Target, hydroxyquinol 1,2-dioxygenase (possibly a single domain of it): MTVAYQTRFGSLKHYEKGHVEPIDDDVRHYAFSNCFEIASISRPYEKVVFGQNQIYVLETLRAEGTSPWYTCAHDEFALVMDGDVEVHLVQLDASQTVADKEKNGAVLVKGEPQGRKMGWMKLSRGHQGLLPKNTAYQFRSAGDPGVIVLQSCKGELSVEKWTEICQAH
Starting binder, a 65-residue minibinder: SLLTMRSVIDKEIYTEEEIERMIEPSIQFGQMLYDLLRKRFGDSVEMIVEIDEDGGDVEVTIIIR

This is the structural model for those sequences.
Amino acid sequence: MTVAYQTRFGSLKHYEKGHVEPIDDDVRHYAFSNCFEIASISRPYEKVVFGQNQIYVLETLRAEGTSPWYTCAHDEFALVMDGDVEVHLVQLDASQTVADKEKNGAVLVKGEPQGRKMGWMKLSRGHQGLLPKNTAYQFRSAGDPGVIVLQSCKGELSVEKWTEICQAH
Amino acid sequence: SLLTMRSVIDKEIYTEEEIERMIEPSIQFGQMLYDLLRKRFGDSVEMIVEIDEDGGDVEVTIIIR
């Protein structure tokens, strides 16, 4: 299904490929207060569900230190809501990918990732990155803790204690 | 107020096929965030999606009035 949307070209700075305006920190914290509340009391890299639809789940992760290596049979998408987070990626050899290609959600990589090192990228506030299927990914946050929102499918690593922390709905 | 979320495109990391695959998930991700914000702020929330086909960039802007 096509999402309804409209393109805005009102900024004289659009020649920079969609970089329109900086993210307003106060509005981000106000609008997404549940994510920041979850991150403030979570252990590092718990994948805490705070939203879902019929297809996807949204998970908040407190980004502190180095995460485990994860992999997934489907694409996932990460957004950094606060701080700076490195994402390190390895395209896995077939022996380490998820055997059940219909399995939902990320799993831990068994042992050290083996395969083609794809590199790493730094995601800052407002940046989104693809976590491709059959790829090992690891988050690293060296400074102050960050906040990641992950779009995935609910799986064995998903933590469903949001209602206990941010009861509303 | 204006919230902008940008896909990070790094052609030294991602294949062209992976970059193309980012478009729909980026829109779906934005849609989910928009839906949550609509529950809280109602009709004052708008979403704008901008796709730069040459660079593969996807930018989702959510406006709260």

All structures and binding outcomes below come from computation on modelled interfaces; none has been measured in an experiment. Residues are numbered sequentially along each chain.

The site on the target is a largely apolar surface built from strands, with loops at its margins. Its strands contribute F77, L79, M118, W120, M121, L123 and L130, and its loops add F9, A31, F32 and P132. Polar features are fewer: the acid D75, the side chains of Q128 and Q151, and the exposed backbone of G126, Q128 and L130.

The starting binder meets this surface with its first strand, the loop after it and one long helix. In the strand, R6 pairs backbone to backbone with the target's G126 and Q128, while M5 lies against L79. In the loop, I13 sits on M118, W120 and M121, and Y14 covers M121, L130 and P132 while its side chain hydrogen-bonds to the backbone of L130. Along the helix, E18 rests on L130 and P132, R21 forms a salt bridge with D75, and M22, P25 and F29 all contact F77. Further on, M32 lies over Q52 to L58, and L33 and L37 meet F32.

Each candidate below is compared with the parent, meaning the best design up to that point.

## Candidate 1: R6Q/E18W

The binder with R6Q/E18W is predicted to underperform the parent, which stays unchanged. R6, in the first strand, bonds to the target's G126 and Q128 through its backbone, and Q6 keeps both bonds. At the start of the helix, E18 lies on L130 and P132; W18 holds P132 but exchanges L130 for M118. The modelled pose moves, and binder residues Y14, L36 and R40 lose contacts with P132, F50 and Y30 respectively. The bulk of tryptophan may be what disturbs its neighbours, though the two replacements cannot be separated here.

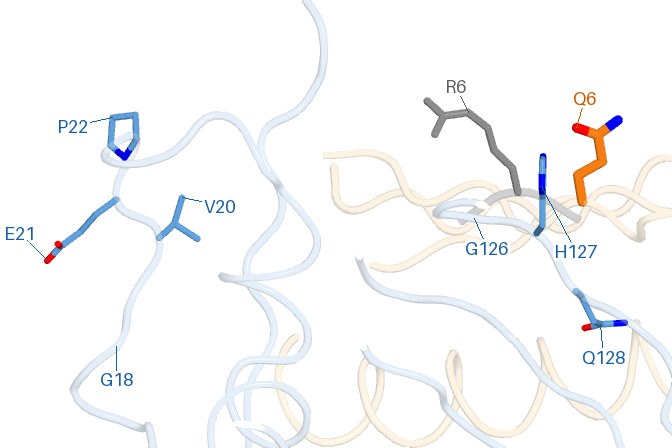
R6Q in close-up, with the old side chain in gray, the new one in orange and the target's G126, H127 and Q128 in blue. Only one of the repeated predictions is pictured each time, with dashes for its possible hydrogen bonds; some don't hold up in repeat predictions, and the text doesn't count them.

## Candidate 2: I13L

Carrying I13L, the binder is expected to attach to the target less firmly, so I13 is retained. I13 belongs to the loop between the first strand and the helix, where it touches the target's M118, W120 and M121. L13 keeps M118 but gives up W120 and M121 for L89 and G119. The pose shifts; the binder's I63 gains Y5 and its M32 loses N53. Leucine is as greasy as isoleucine and the same size, so the difference probably lies in shape: the branch sits elsewhere on the side chain and seems to suit this patch less well.

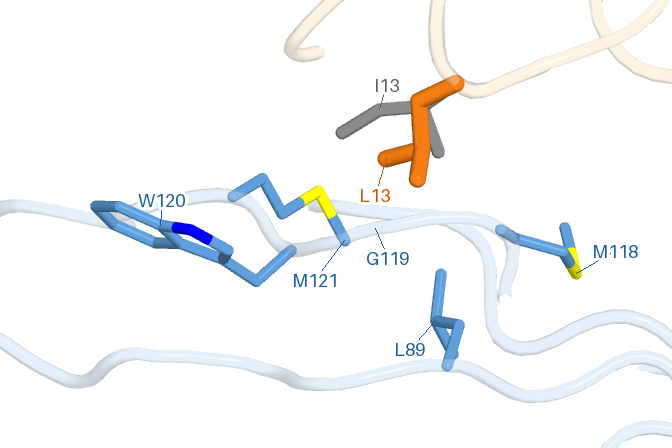
I13L beside the target's L89, M118, G119, W120 and M121.

## Candidate 3: P25M

With P25M, predicted binding goes up, and the replacement is carried into the parent. P25 lies in the helix and touches only the target's F77. M25 keeps F77 and extends to D75 and E76. The pose shifts as well: the binder's K39 reaches I23 and I63 reaches Y5, while F29 loses its backbone hydrogen bond to Q151, L36 loses F50 and R40 loses Y30. The likely benefit is size, since methionine's longer side chain covers more of the target than proline's compact ring.

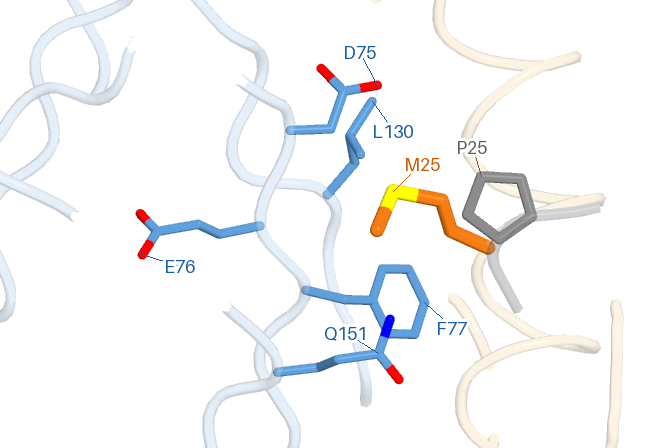
P25M, with the old binder laid onto the new pose, near the target's D75, E76 and F77.

## Candidate 4: M5V/R21N

The binder with M5V/R21N is predicted to fall far short of the parent, and neither replacement is kept. M5, in the first strand, sits against the target's L79 and Q128, and V5 still meets both. R21, on the helix, forms a salt bridge with D75, whereas N21 makes only marginal contact with that acid. Asparagine carries no charge and cannot replace the salt bridge, which offers a plausible reason for the large loss. The smaller side chain at position 5 may also contribute.

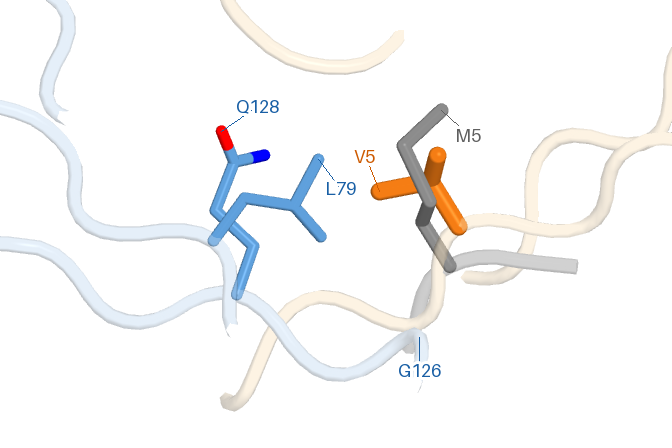
M5V against the target's L79, G126 and Q128.

## Candidate 5: R21F/I63G

Carrying R21F/I63G, the binder is expected to hold the target much less firmly, and the parent stands. The salt bridge from R21 to the target's D75 disappears; F21 has only slight contact with D75, F77 and L130. In the third strand, I63 rests on Y5, but G63 has no side chain to do so. The pose shifts, costing the binder's L2 its contact with Y5 and V8 its contacts with L123 and H127. An uncharged aromatic ring cannot pair with an acid, so the lost charge is again a reasonable suspect, with I63G a possible accomplice.

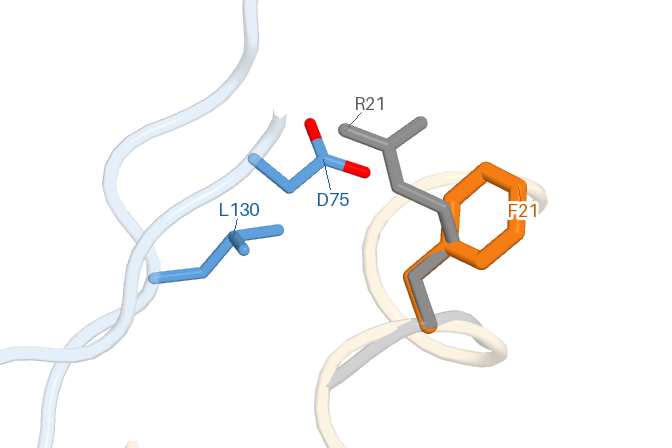
R21F, with the old binder laid onto the new pose, near the target's D75 and L130.

## Candidate 6: R6G

What happens to predicted binding with R6G is that it goes down; R6 stays in the parent. G6 preserves the backbone pairing with the target's G126 and Q128, just as Q6 does in the first candidate. The pose nevertheless shifts, and the binder's L3, earlier in the same strand, loses F9. The hydrogen bonds do not explain the result, because they survive. Glycine does remove the whole side chain, and that loss of size may matter to the strand.

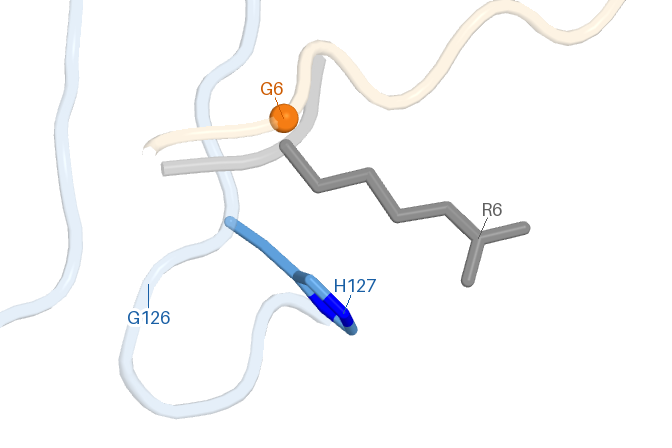
R6G beside the target's G126 and H127.

## Candidate 7: M5A/L36Y

The binder with M5A/L36Y is predicted to underperform the parent, so both original residues remain. A5 keeps the target's Q128 but loses L79, which M5 covers. On the helix, L36 sits on A31 and L58; Y36 keeps A31 and trades L58 for I23. The binder's L3 also loses F9. Alanine is probably too small to fill the space beside L79, but the change at position 36 happens at the same time and could share the blame.

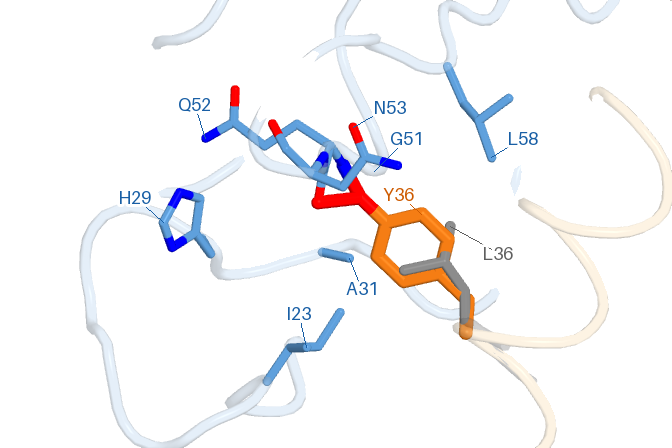
L36Y near the target's I23, A31 and L58.

## Candidate 8: M5Y

Carrying M5Y alone, the binder is expected to attach less firmly, and M5 is retained. Y5 keeps the parent's contacts with the target's L79 and Q128 and adds G126. Elsewhere, the binder's V8 loses M121. An extra contact therefore does not bring a predicted gain. Tyrosine is bulkier and more polar than methionine, and either property may suit the surroundings of L79 less well.

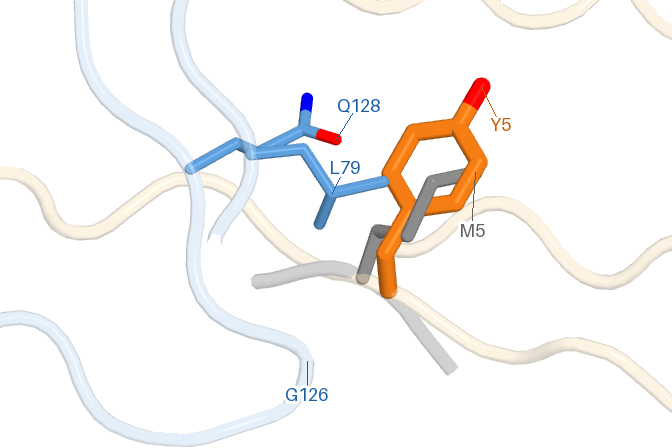
M5Y against the target's L79, G126 and Q128.

## Candidate 9: S7Q

With S7Q, predicted binding stays about where it is, and the parent is left as it was. S7 lies in the first strand and hydrogen-bonds to the target's Q128. In the model, Q7 loses that bond and keeps only faint contact with F77 and Q128. The longer polar side chain brings no visible advantage, yet losing the hydrogen bond has no clear predicted cost, which suggests that this bond contributes little.

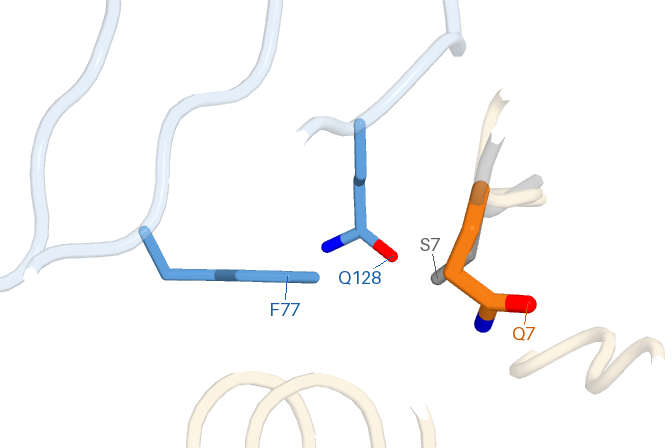
S7Q near the target's F77 and Q128.

## Candidate 10: M5K/R21W

The binder with M5K/R21W is predicted to do far worse than the parent, and neither replacement is adopted. In the parent, M5 covers the target's L79 and Q128, and R21 pairs with D75. The model of this variant is too uncertain for new contacts to be read at either position. Chemistry still allows an inference: lysine puts a positive charge where methionine meets apolar L79, and tryptophan has no charge to offer D75. The shares of the two cannot be told apart.

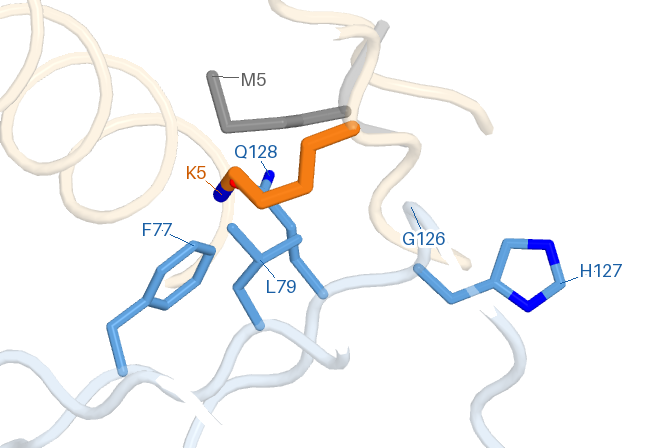
M5K, laid onto the earlier design's pose, near the target's L79 and Q128.

## Candidate 11: L2T

Carrying L2T, the binder is expected to attach to the target more firmly, and T2 joins M25 in the parent. L2, near the start of the first strand, lies against the target's Y5 and Q6. T2 has no lasting contact with the target at all. The contacts therefore do not explain the gain; they show a loss. Threonine is smaller and more polar than leucine, which may suit a position that does not need to be buried, but that remains a guess.

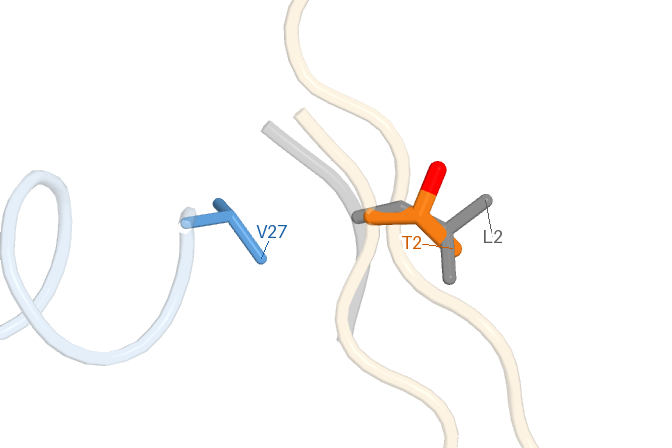
L2T, with the old binder laid onto the new pose, near the target's V27.

## Candidate 12: Y14K/R21Q

What happens to predicted binding with Y14K/R21Q is that it goes down sharply, and the parent keeps both residues. Y14, in the loop, spans the target's M121, L130 and P132 and hydrogen-bonds through its side chain to the backbone of L130. R21 supplies the salt bridge to D75. The variant's pose is not reliable enough to show what replaces these contacts. Lysine lacks the aromatic ring that covers the apolar patch, and glutamine lacks the charge that pairs with D75; either loss, or both, could be responsible.

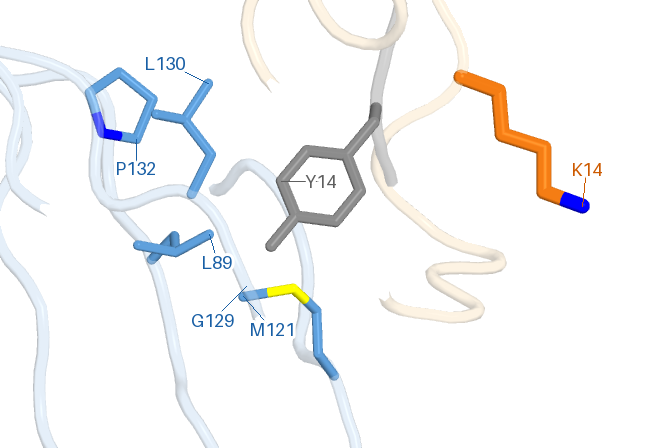
Y14K near the target's M121, L130 and P132.

## Candidate 13: L33E/R38S

The binder with L33E/R38S is predicted to underperform the parent, which is not changed. L33, on the helix, sits on the target's F32, and E33 still touches it. Neither R38 nor S38 has a stable contact with the target. The pose shifts: the binder's F29 gains F32, while M22 loses F77, S26 loses its hydrogen bond to Q128 and L37 loses F32. A negative charge beside an aromatic ring is a plausible cause, since E33 puts one where leucine was apolar.

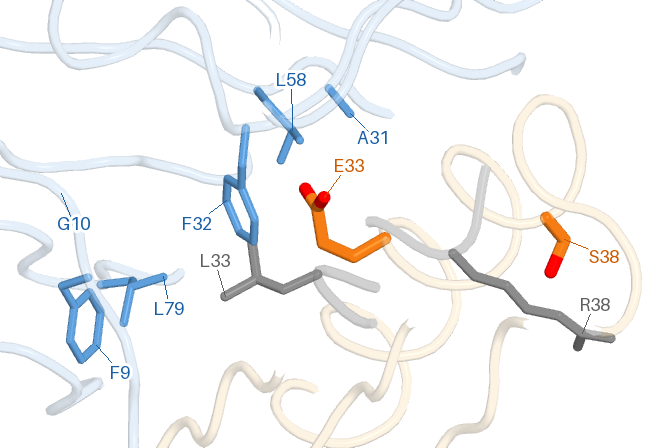
L33E and R38S near the target's F9, A31, F32 and L58.

## Candidate 14: R38V

Carrying R38V, the binder is expected to attach with about equal firmness, and R38 stays in the parent. Position 38 is on the helix but makes no stable contact with the target, either as arginine or as valine. A charged residue and an apolar one giving much the same prediction fits a position outside the interface. This also makes position 38 a less likely source of the previous candidate's loss, although serine itself is not tested alone.

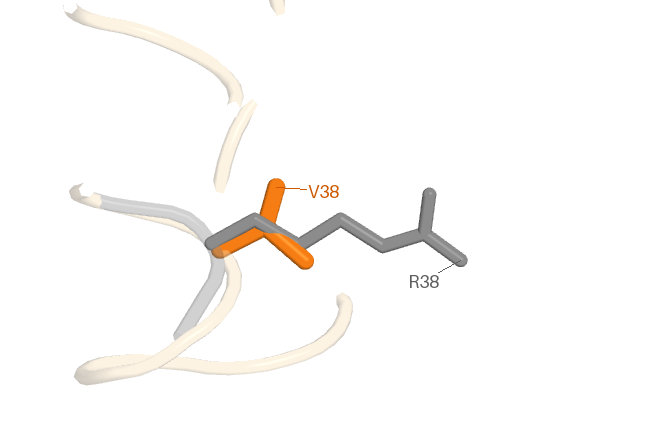
R38V, with the old binder laid onto the new pose and no target residue close enough to be drawn.

## Candidate 15: E18M/F29L

With E18M/F29L, predicted binding goes up, and both replacements enter the parent beside T2 and M25. E18 touches only the target's P132 in this parent, while M18 reaches M118, L130 and P132. Further along the helix, F29 covers L58, F77, L79, V149 and Q151. L29 keeps F77, L79 and Q151, gives up L58 and V149, and gains a backbone hydrogen bond to Q151. The pose shifts, and the binder's I13 and Y14 lose M121 and P132. An apolar side chain in place of a charged one suits the patch around position 18, but the gain belongs to the pair.

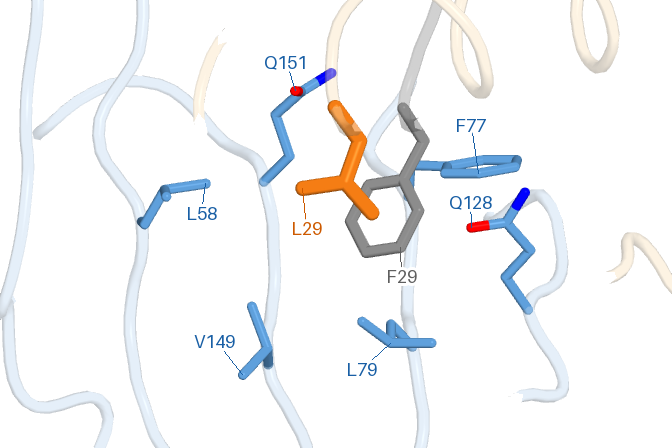
F29L near the target's L58, F77, L79, V149 and Q151.

## Candidate 16: M5L/L36V

The binder with M5L/L36V is predicted to underperform the parent, so M5 and L36 remain. L5 keeps the target's L79 and adds Q128. L36 lies on F50, but V36 finds no stable partner. The pose shifts, and the binder's L37 loses F32. Valine's shorter side chain may fail to reach the target at position 36, though the effect of leucine at position 5 is not isolated.

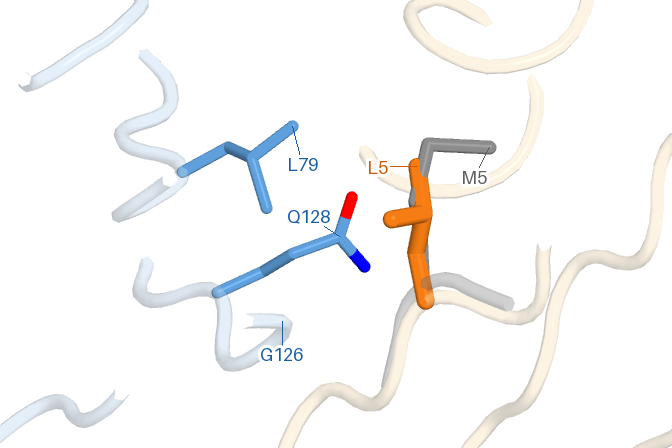
M5L against the target's L79, G126 and Q128.

## Candidate 17: M18F/L37I

Carrying M18F/L37I, the binder is expected to attach less firmly, and the parent is kept. F18 touches the same target residues as M18: M118, L130 and P132. I37 likewise retains L37's contacts with A31 and F32. The pose shifts, and the binder's I13 even gains M121. The contacts thus give no reason for the loss. Phenylalanine is more rigid than methionine and isoleucine differs in shape from leucine, so a poorer fit is possible at either position.

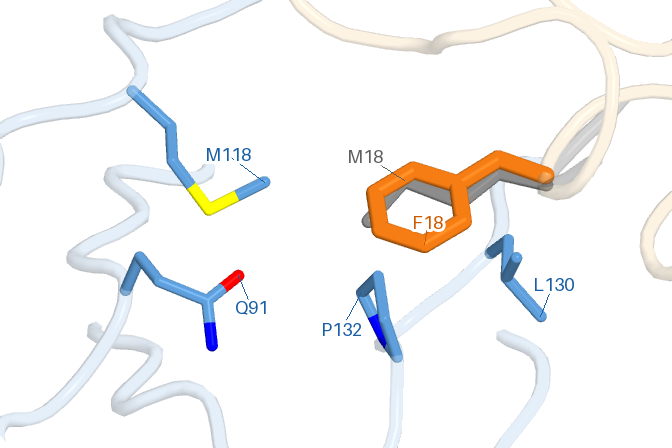
M18F near the target's Q91, M118, L130 and P132.

## Candidate 18: L3I

What happens to predicted binding with L3I is that it goes down, and L3 stays. L3, in the first strand, lies on the target's F32, whereas I3 sits on F9 instead. Both side chains are apolar and equal in size, so the loss most likely reflects shape: isoleucine's different branching appears to direct it to another, less favorable partner.

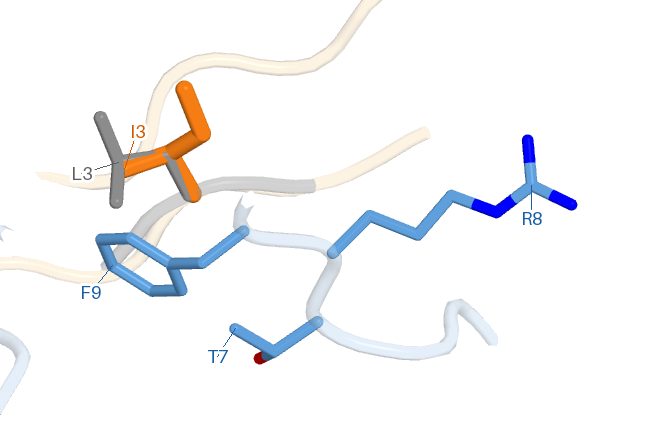
L3I, with the old binder laid onto the new pose, near the target's T7, R8 and F9.

## Candidate 19: S7T/S26A

The binder with S7T/S26A is predicted to outbind the parent, and both replacements are carried forward. S7 and S26 each hydrogen-bond to the target's Q128, and both bonds disappear. T7 has only faint contact with F77 and Q128, while A26, on the helix, stays against F77. The binder's I13 gains M121 and L37 gains F9, while L3 loses F32 and L37 loses A31 and F32. One possible reason is polarity, as alanine presents a wholly apolar surface to F77; the share due to T7 is unknown.

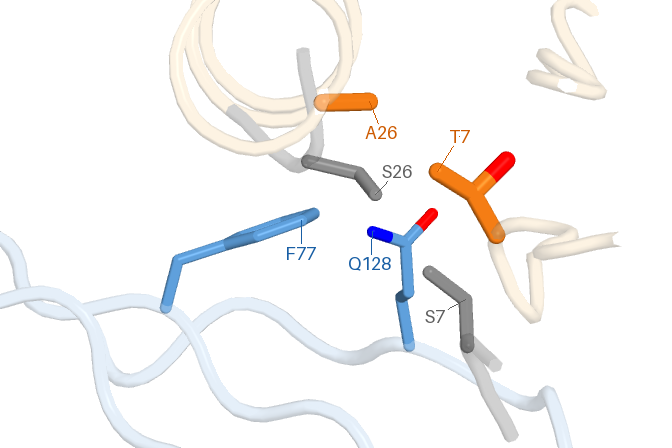
S7T and S26A near the target's F77 and Q128.

## Final design

The last parent is the best design overall. It combines L2T, S7T, E18M, P25M, S26A and F29L, and is predicted to bind far better than the starting binder, with a confidently modelled interface. Its sequence is: STLTMRTVIDKEIYTEEMIERMIEMAIQLGQMLYDLLRKRFGDSVEMIVEIDEDGGDVEVTIIIR

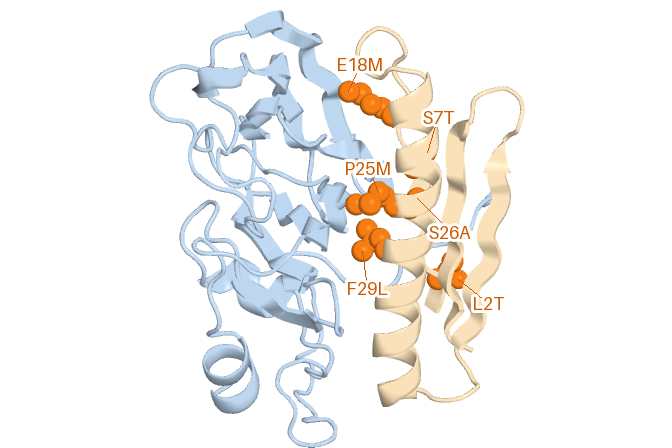
The whole final complex, with the target in pale blue, the binder in pale orange and the side chains that differ from the start as orange spheres.

## What this target wants from a binder

The predictions favor a positive charge facing the target's D75. Every candidate that replaces R21, whether with asparagine, phenylalanine, tryptophan or glutamine, falls far behind. Each also carries a second replacement, so the evidence is strong but not isolated. Arginine is the residue to keep.

Position 5 favors methionine against L79. Tyrosine is predicted to be worse on its own, and valine, alanine, lysine and leucine all appear in losing pairs. Nearby, leucine is favored over isoleucine at position 3, and isoleucine over leucine at position 13: apolar character alone is not enough, and shape seems to count. Arginine is favored at position 6 even though its hydrogen bonds to G126 and Q128 run through the backbone and survive replacement.

Along the helix, the predictions favor flexible or compact apolar side chains facing F77, L130 and P132. Methionine at position 25 is supported on its own. Methionine at 18 with leucine at 29, and alanine at 26 with threonine at 7, are supported only as pairs. Tryptophan and phenylalanine at position 18 both occur in losing pairs, so large aromatic residues are doubtful there. Y14 is best kept, since its only replacement, lysine, accompanies a large loss, though R21 changes with it. Leucine also looks preferable at 33 and 36, again on evidence from pairs.

Other positions are more forgiving. Threonine at position 2 is favored despite losing its contacts, glutamine at position 7 makes little difference, and so does valine at position 38, which lies away from the target. What to avoid is removing the charge opposite D75, placing a charge against the apolar surface, and counting contacts as proof of better binding: several candidates keep or gain them and are still predicted to be worse.